# Substitutions in a minibinder against an XkdN-like protein

The target was the phage XkdN-like protein from Oscillospiraceae.

Target sequence: MNLTEMLLASDISEFSMPERELEIKRLSNLYRHPFVITFRAIRPDEEEEIQRDCMTITKDGVDLDSSRMKYSTAAKCILSPDIRNKELQKKFNAENHMELLKKMFLIGEVSAVYDQIQELSGYGKDKVEEIKNL

Starting binder, 82 residues: GRVRIEAQLTRKPDGITKFRAKKVDLDAPIVLDPDDPNVAFFEIDDDGTVTVVAAKGGKETAEQRRFLTQNPALRAAVAAQQ

Backbone model:
Amino acid sequence: MNLTEMLLASDISEFSMPERELEIKRLSNLYRHPFVITFRAIRPDEEEEIQRDCMTITKDGVDLDSSRMKYSTAAKCILSPDIRNKELQKKFNAENHMELLKKMFLIGEVSAVYDQIQELSGYGKDKVEEIKNL
Amino acid sequence: GRVRIEAQLTRKPDGITKFRAKKVDLDAPIVLDPDDPNVAFFEIDDDGTVTVVAAKGGKETAEQRRFLTQNPALRAAVAAQQ
């Protein structure tokens, strides 16, 4: 069976985006329970939009707001906790989900989540293997 | 074809990092400030492979390489520059 026939035979509902969990130790200690966030890989159209929103093209080059990119990526891909929940935002005195994200997590925690999202999204040497030697 | 990039990191007092990438001529001499770890030069092949050409800083260079490797829209925009 060739790859096209294999794909045609597959159940498309099984092509969900990969998901992963990460424990935030600081919050686990605070609540005395495992604080485990769940997140998914970023979709190509989402990534493209975020990169465009974080880029500024000038005569002197292309600027990337790397902090904004990390926060935007985490905000898009975090599945639990639900940072878009209005009652949760109100509890933290946050006007929106981005402000809530910044109030709940340390920058290093967001950066770690971002790195995991990138790995989950297929970036990295071990995600694609070349069959022939280069 | 191959594109050469001058990359620069700028760190603000609030901890926010700004990354700039500028297309440079392949024939131009590279002038690297030995005291500035925030500037590095890379080349990008047609398949998106990013190679360090000249660099001073270890972690700064690694961060710049990650930004270039992990952001195809950034690579495309820089390659399109005059």
């Amino acid at each position: 069976m060739n790859l096209t026939e294999m794909l045609l035979a597959s159940d498309i509902s099984e092509f969900s985006m990969p998901e992963r969990e990460l424990e935030i130790k600081r919050l686990s200690n605070l609540y005395r329970h495992p604080f485990v966030i769940t997140f998914r890989a970023i979709r190509p159209d989402e990534e493209e939009e975020i990169q465009r929103d974080c880029m500024t093209i000038t005569k002197d080059g292309v600027d990337l707001d790397s902090s904004r990119m990390k926060y935007s990526t985490a905000a898009k891909c975090i599945l639990s906790p639900d940072i878009r929940n209005k009652e949760l935002q109100k509890k933290f005195n946050a006007e929106n989900h981005m402000e809530l994200l910044k109030k709940m997590f340390l920058i290093g925690e967001v950066s770690a989540v971002y790195d995991q999202i990138q790995e989950l999204s297929g970036y990295g040497k071990d995600k694609v293997e070349e069959i022939k030697n280069l | 074809g191959r594109v050469r990039i001058e990359a620069q990191l700028t760190r603000k007092p609030d901890g926010i990092t700004k990354f700039r990438a500028k297309k440079v001529d392949l024939d131009a001499p590279i002038v690297l400030d030995p005291d500035d770890p925030n500037v590095a030069f890379f080349e990008i092949d047609d398949d998106g492979t990013v190679t360090v050409v000249a660099a001073k800083g270890g972690k700064e260079t690694a961060e710049q390489r990650r930004f270039l490797t992990q952001n195809p829209a950034l690579r495309a925009a820089v390659a399109a520059q005059q």

All structures and outcomes here were predicted by computation, and none was checked by experiment.

## Round 1: V78K

Model output for V78K showed greatly impaired binding relative to the starting design. Val78, in the binder's second helix, had rested against the target's Val62. With lysine there, no reliable complex was predicted. A long, charged side chain probably suited this small hydrophobic contact poorly, and valine stayed.

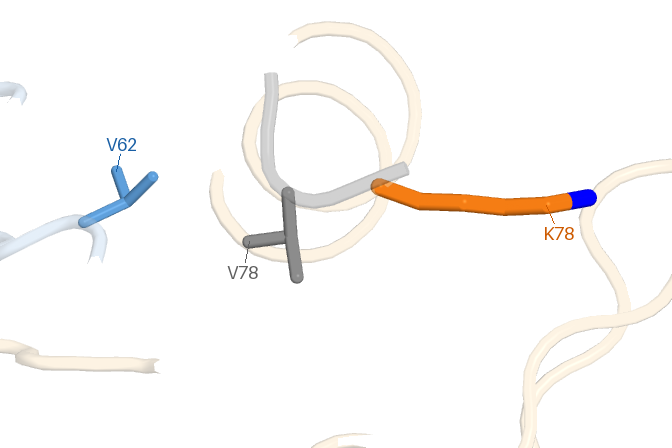
V78K near target Val62, with the variant laid onto the earlier pose, the old side chain in gray, the new one in orange and target residues in blue. In every panel, a dashed line is a polar contact in that particular model; a bond that most other predictions lack is treated as absent in the text.

## Round 2: Q70L

In complex with the target, Q70L was predicted to enhance affinity, and it became the running best. Gln70, in the binder's first helix, had hydrogen-bonded to target Gln118 and both bonded to and leaned on Tyr123. Leucine nestled against the target's Asp115, Gln118 and Tyr123, with a backbone hydrogen bond to Gln118.

Salt bridges also appeared from binder Glu63 to target Lys70 and from binder Arg66 to target Asp115. Binder Thr17 gained a backbone bond to target Ser67, while binder Leu74 left target Met55. The broader nonpolar contact may have seated the first helix more favorably.

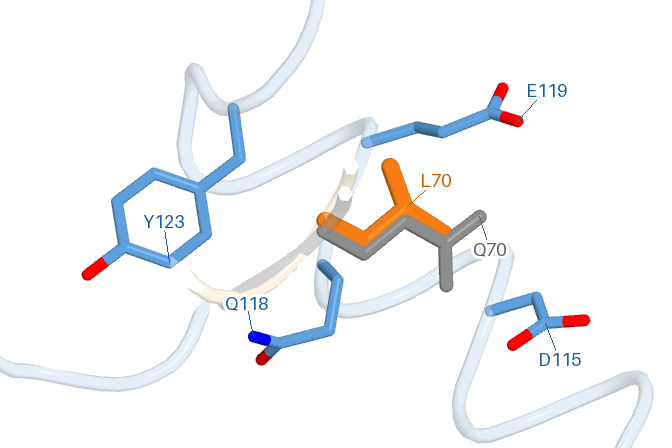
Q70L beside target Asp115, Gln118, Glu119 and Tyr123, with the old binder laid onto the new pose.

## Round 3: F19N

The F19N variant was computed to be a far worse binder than the running best. Phe19, in the binder's second strand, had paired backbone to backbone with target Leu64, but asparagine gave no dependable pose. Asparagine is polar and a poor strand former, so it may have unsettled the strand that made this pairing. Phenylalanine was retained.

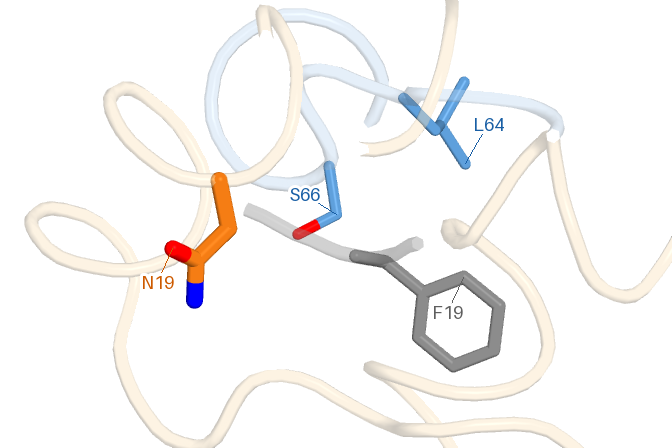
F19N near target Leu64 and Ser66, with the variant laid onto the earlier pose.

## Round 4: F67V

Modelling of F67V left binding essentially unaltered, and the running best stood. From the binder's first helix, Phe67 had reached the target's Leu64, Ser66, Met69, Lys70 and Tyr114, whereas valine only grazed Leu64 and Ser66. Elsewhere, binder Ile16, Arg20 and Leu74 picked up contact with target Ser67, Asp63 and Met55, respectively. Either these gains compensated, or the ring had contributed less than its reach suggested.

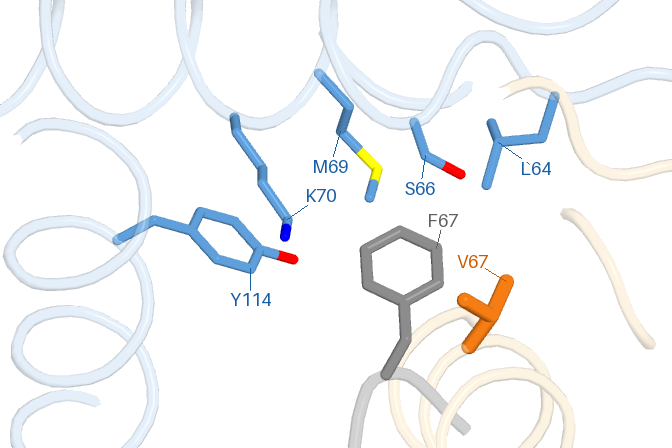
F67V among target Leu64, Ser66, Met69, Lys70 and Tyr114.

## Round 5: P72I

P72I was a strongly affinity-reducing change in the prediction and was discarded. Pro72, at the start of the binder's second helix, had lain against target Tyr123. The isoleucine variant could not be placed with confidence. Proline stacks well on aromatic rings and stiffens the backbone, and isoleucine may have failed in either role.

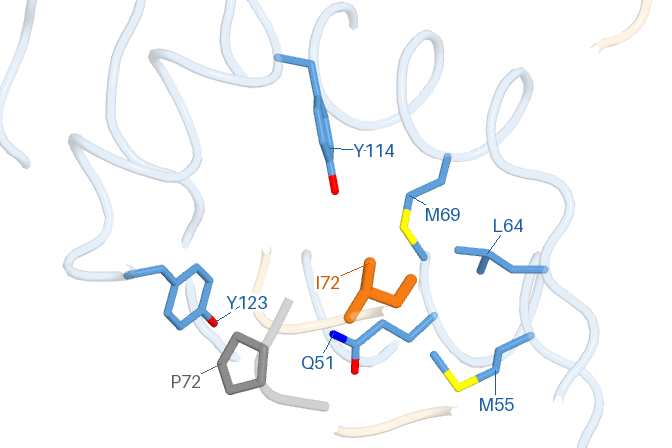
P72I near target Gln51, Met55, Leu64, Met69, Tyr114 and Tyr123, with the variant laid onto the earlier pose.

## Round 6: L74Y

The L74Y variant was expected to be about as good a binder as the running best. Leu74, in the binder's second helix, had touched target Val62. Tyrosine extended this contact to the target's Met55 and Leu64 and hydrogen-bonded to the Val62 backbone, while binder Ala77 lost touch with target Ile57. The site evidently had room for a ring, but the added contacts brought no net benefit, so leucine remained.

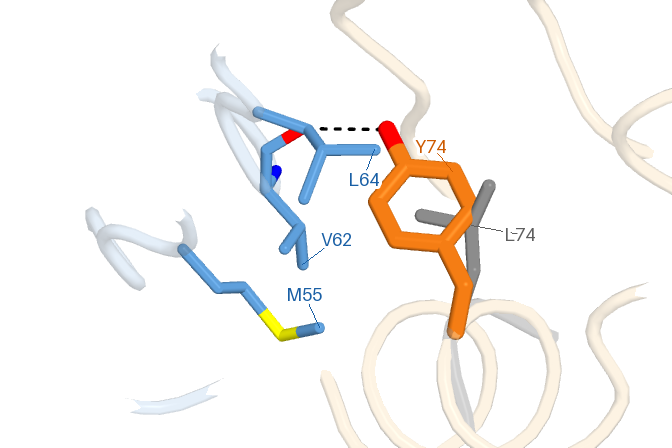
L74Y against target Met55, Val62 and Leu64.

## Round 7: L70H

For L70H, the model returned little change in binding, and leucine was kept. Like the binder's Leu70, histidine lay against target Tyr123. It gave up packing with target Asp115 and Gln118, but hydrogen-bonded to Gln118 and made a backbone bond to target Gln51. Binder Arg66 lost its salt bridge to Asp115, while binder Leu74 and Ala77 gained contact with target Met55. A polar ring could apparently serve here too, through a different balance of interactions.

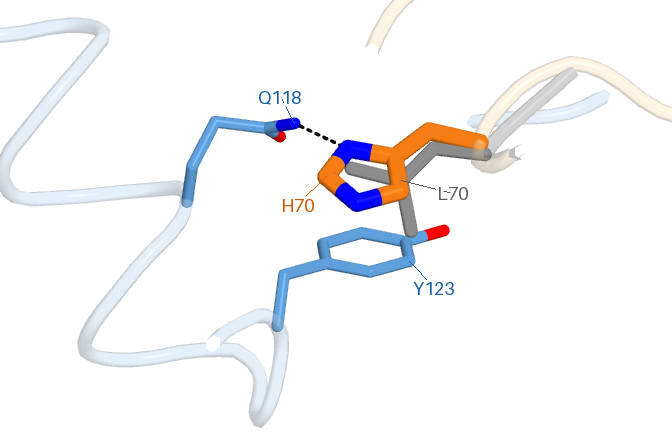
L70H beside target Gln118 and Tyr123, with the old binder laid onto the new pose.

## Round 8: V78W

V78W was computed to reduce affinity sharply and was not carried forward. The contact between binder Val78 and target Val62 gave way to a complex with no trustworthy pose. Tryptophan is largely hydrophobic, so charge alone could not account for the results at this position. It shared with lysine a size well beyond valine's, which suggested limited space.

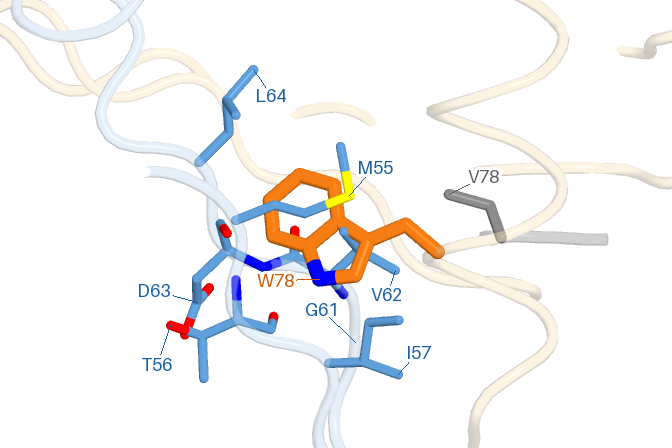
V78W near target Met55, Ile57, Val62 and Leu64, with the variant laid onto the earlier pose.

## Round 9: F19L

The F19L variant was predicted to be a better binder than the running best and replaced it, carrying Leu70 along. Binder Leu19 preserved phenylalanine's backbone pairing with target Leu64. Binder Thr17 gained a hydrogen bond to target Ser66, and binder Lys22 moved off target Asp60. Unlike asparagine, leucine kept the position hydrophobic, though these small contact changes did not clearly explain the gain.

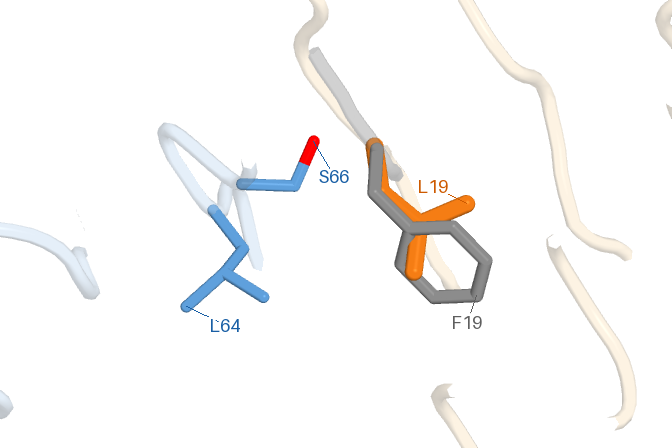
F19L beside target Leu64 and Ser66.

## Round 10: F67L

Model output for F67L indicated improved binding, so Leu67 joined Leu19 and Leu70 in the running best. Of the target residues that binder Phe67 had touched (Leu64, Ser66, Met69, Lys70 and Tyr114), leucine kept only Ser66. Binder Gln81 gained contact with target Val62. The contacts offered no obvious reason for the improvement. Leucine may have fitted more comfortably than the ring while supporting the helix better than valine, although valine had been tried before F19L.

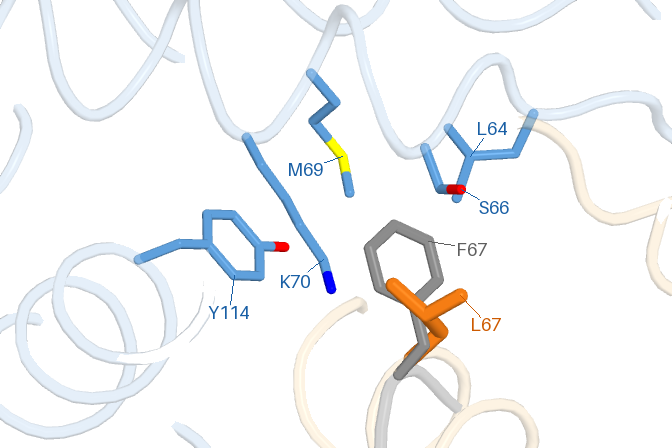
F67L among target Leu64, Ser66, Met69, Lys70 and Tyr114.

## Round 11: L67Q

In the modelled complex, L67Q lowered affinity severely, and leucine stayed. Binder Leu67 had rested on target Ser66, but glutamine made no lasting contact with the target. Binder Arg66 and Leu70 also stopped packing against target Asp115. Since phenylalanine, valine and leucine had all been tolerated, the position appeared to need a nonpolar side chain, perhaps to hold the first helix in place.

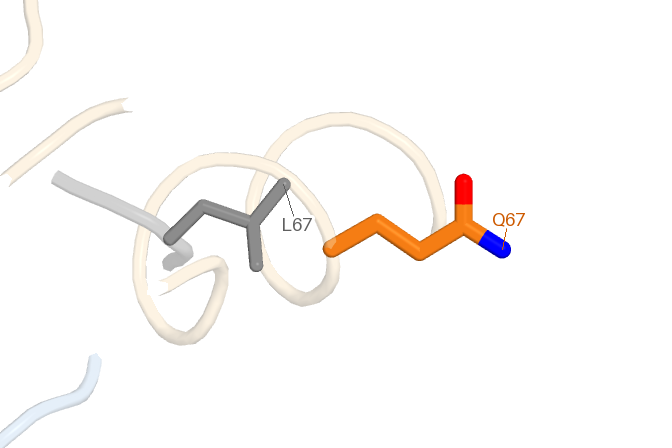
L67Q with the old binder laid onto the new pose and no target residue close enough to be drawn.

## Round 12: R20L

The R20L variant came out as a much worse predicted binder than the running best and was dropped. Arg20, on the binder's second strand, had formed a salt bridge with target Asp63. Leucine still touched the aspartate but could not complement its charge. Binder Arg66 and Leu70 also lost their packing on target Asp115, and Leu70 its backbone bond to target Gln118. The salt bridge may therefore have helped position the whole binder.

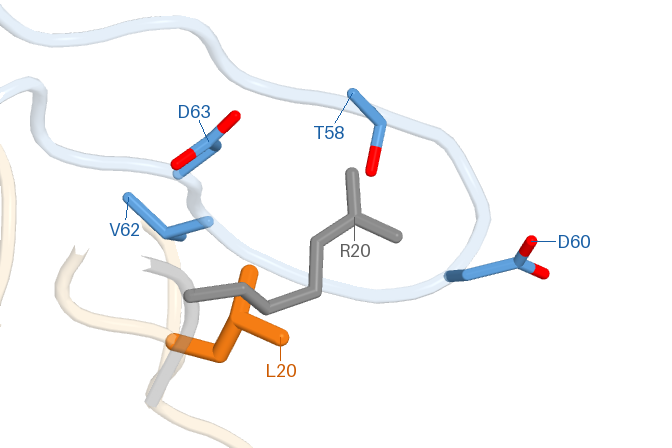
R20L near target Thr58, Asp60, Val62 and Asp63.

## Round 13: L19F

Computed binding was about the same after L19F, so the running best kept leucine. Restoring phenylalanine preserved the backbone pairing with target Leu64 and added packing against it, while binder Arg66 ceased to pack on target Asp115. The advantage of Leu19 in round 9 did not reappear with Leu67 present, so it may have been modest or dependent on the surrounding sequence.

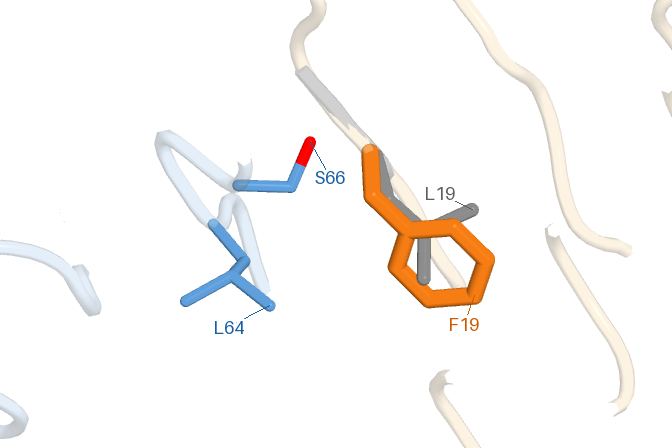
L19F beside target Leu64 and Ser66.

## Round 14: V78F

V78F was predicted to weaken affinity greatly, and valine was again retained. Phenylalanine at binder position 78 still met target Val62, as valine had. Binder Arg66 lost its packing on target Asp115, but that had happened without penalty in round 13, so the contacts explained little. Together with lysine and tryptophan, the result pointed to a site intolerant of larger side chains.

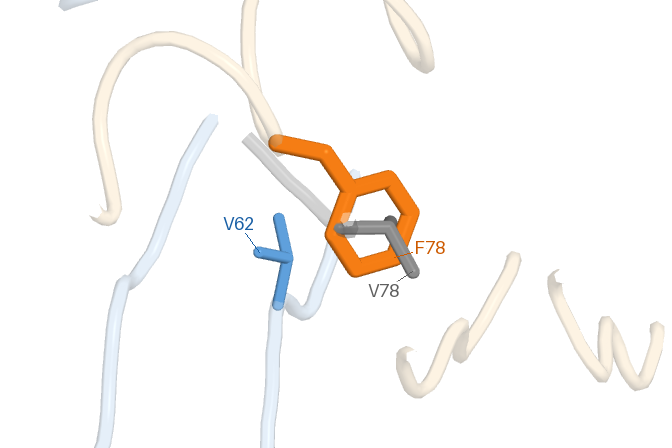
V78F against target Val62.

## Round 15: E63W

The E63W variant was modelled as a far worse binder than the running best and was set aside. Glu63, in the binder's first helix, had made a salt bridge with target Lys70, whereas tryptophan merely brushed the target's Ser66 and Lys70. Binder Arg66 and Leu70 lost packing on target Asp115, and the Leu70 bond to target Gln118 disappeared. New contacts from binder Asn71 to target Gln51 and binder Leu74 to target Leu64 did not compensate. Lost charge and added bulk probably both contributed.

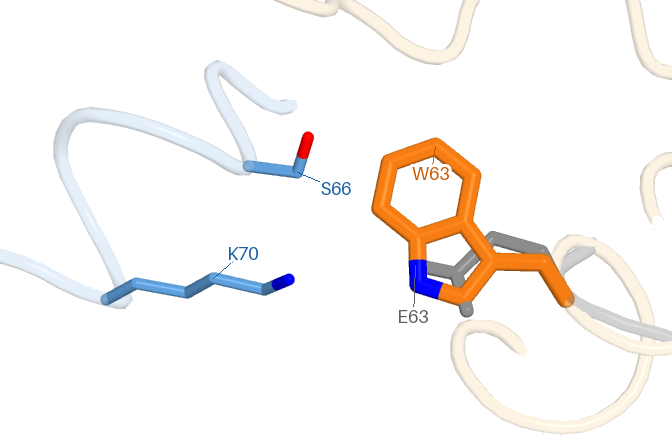
E63W near target Ser66 and Lys70, with the old binder laid onto the new pose.

## Round 16: E63T

Model output for E63T showed impaired binding, and glutamate stayed. Threonine gave up the salt bridge from binder Glu63 to target Lys70 and formed no stable target contact in its place. Binder Ile16 and Lys22 gained contact with target Ser67 and Asp60, respectively. A penalty with even a small replacement suggested that the charge pair itself mattered, with tryptophan's bulk adding to the cost.

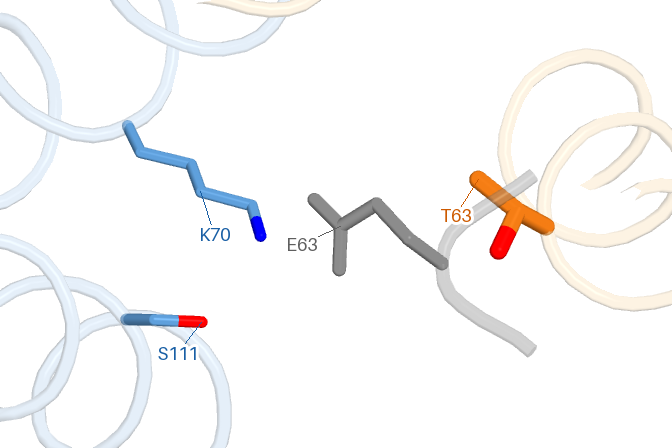
E63T near target Lys70 and Ser111.

## Round 17: R66E

R66E was an affinity-reducing change in the computed complex, leaving the running best unchanged. Arg66, in the binder's first helix, had lain against target Asp115 and formed a salt bridge with it. Glutamate put a negative charge beside that aspartate. Repulsion was a likely contributor, since the bridge had been lost in round 7 without an overall penalty.

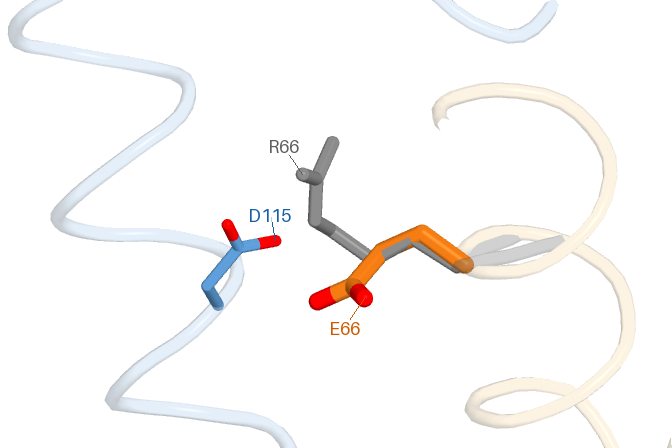
R66E beside target Asp115.

## The overall best design

The best design carried Q70L, F19L and F67L. It had a confidently modelled interface and was predicted to bind far better than the starting design.

Final sequence: GRVRIEAQLTRKPDGITKLRAKKVDLDAPIVLDPDDPNVAFFEIDDDGTVTVVAAKGGKETAEQRRLLTLNPALRAAVAAQQ

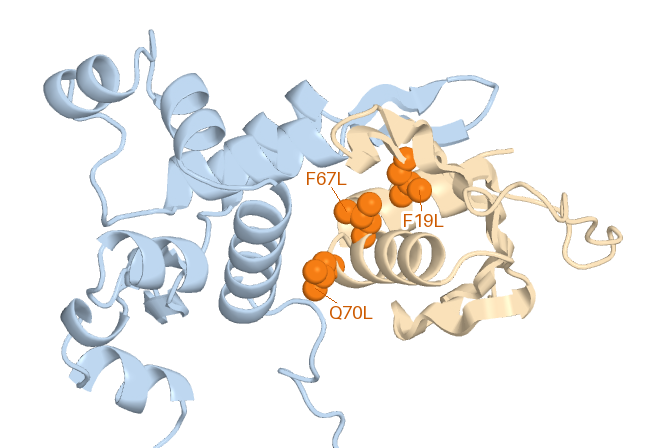
The whole final complex, with the target in pale blue, the binder in pale orange and the side chains that differ from the start as orange spheres.

## What the target wanted from a binder

The predictions favored a binder strand paired with the target's backbone, with Ala21 meeting target Val62, Leu19 meeting Leu64, and Thr17 meeting Ser66 and Ser67. Binder position 19 did well with leucine or phenylalanine, but not with asparagine.

They also favored complementary charges: binder Arg20 with target Asp63, binder Glu63 with target Lys70, and binder Arg66 with target Asp115. Every substitution that removed or reversed one of these charges lowered predicted binding.

In the binder's first helix, the models preferred a nonpolar residue at position 67, with leucine best and glutamine to be avoided. At position 70, against target Tyr123, leucine improved on glutamine and histidine was comparable. In the second helix, they favored Pro72 over isoleucine beside Tyr123, leucine or tyrosine at position 74, and compact Val78 against target Val62. Larger side chains at position 78 were consistently disfavored, and additional contacts alone were no guide to better predicted binding.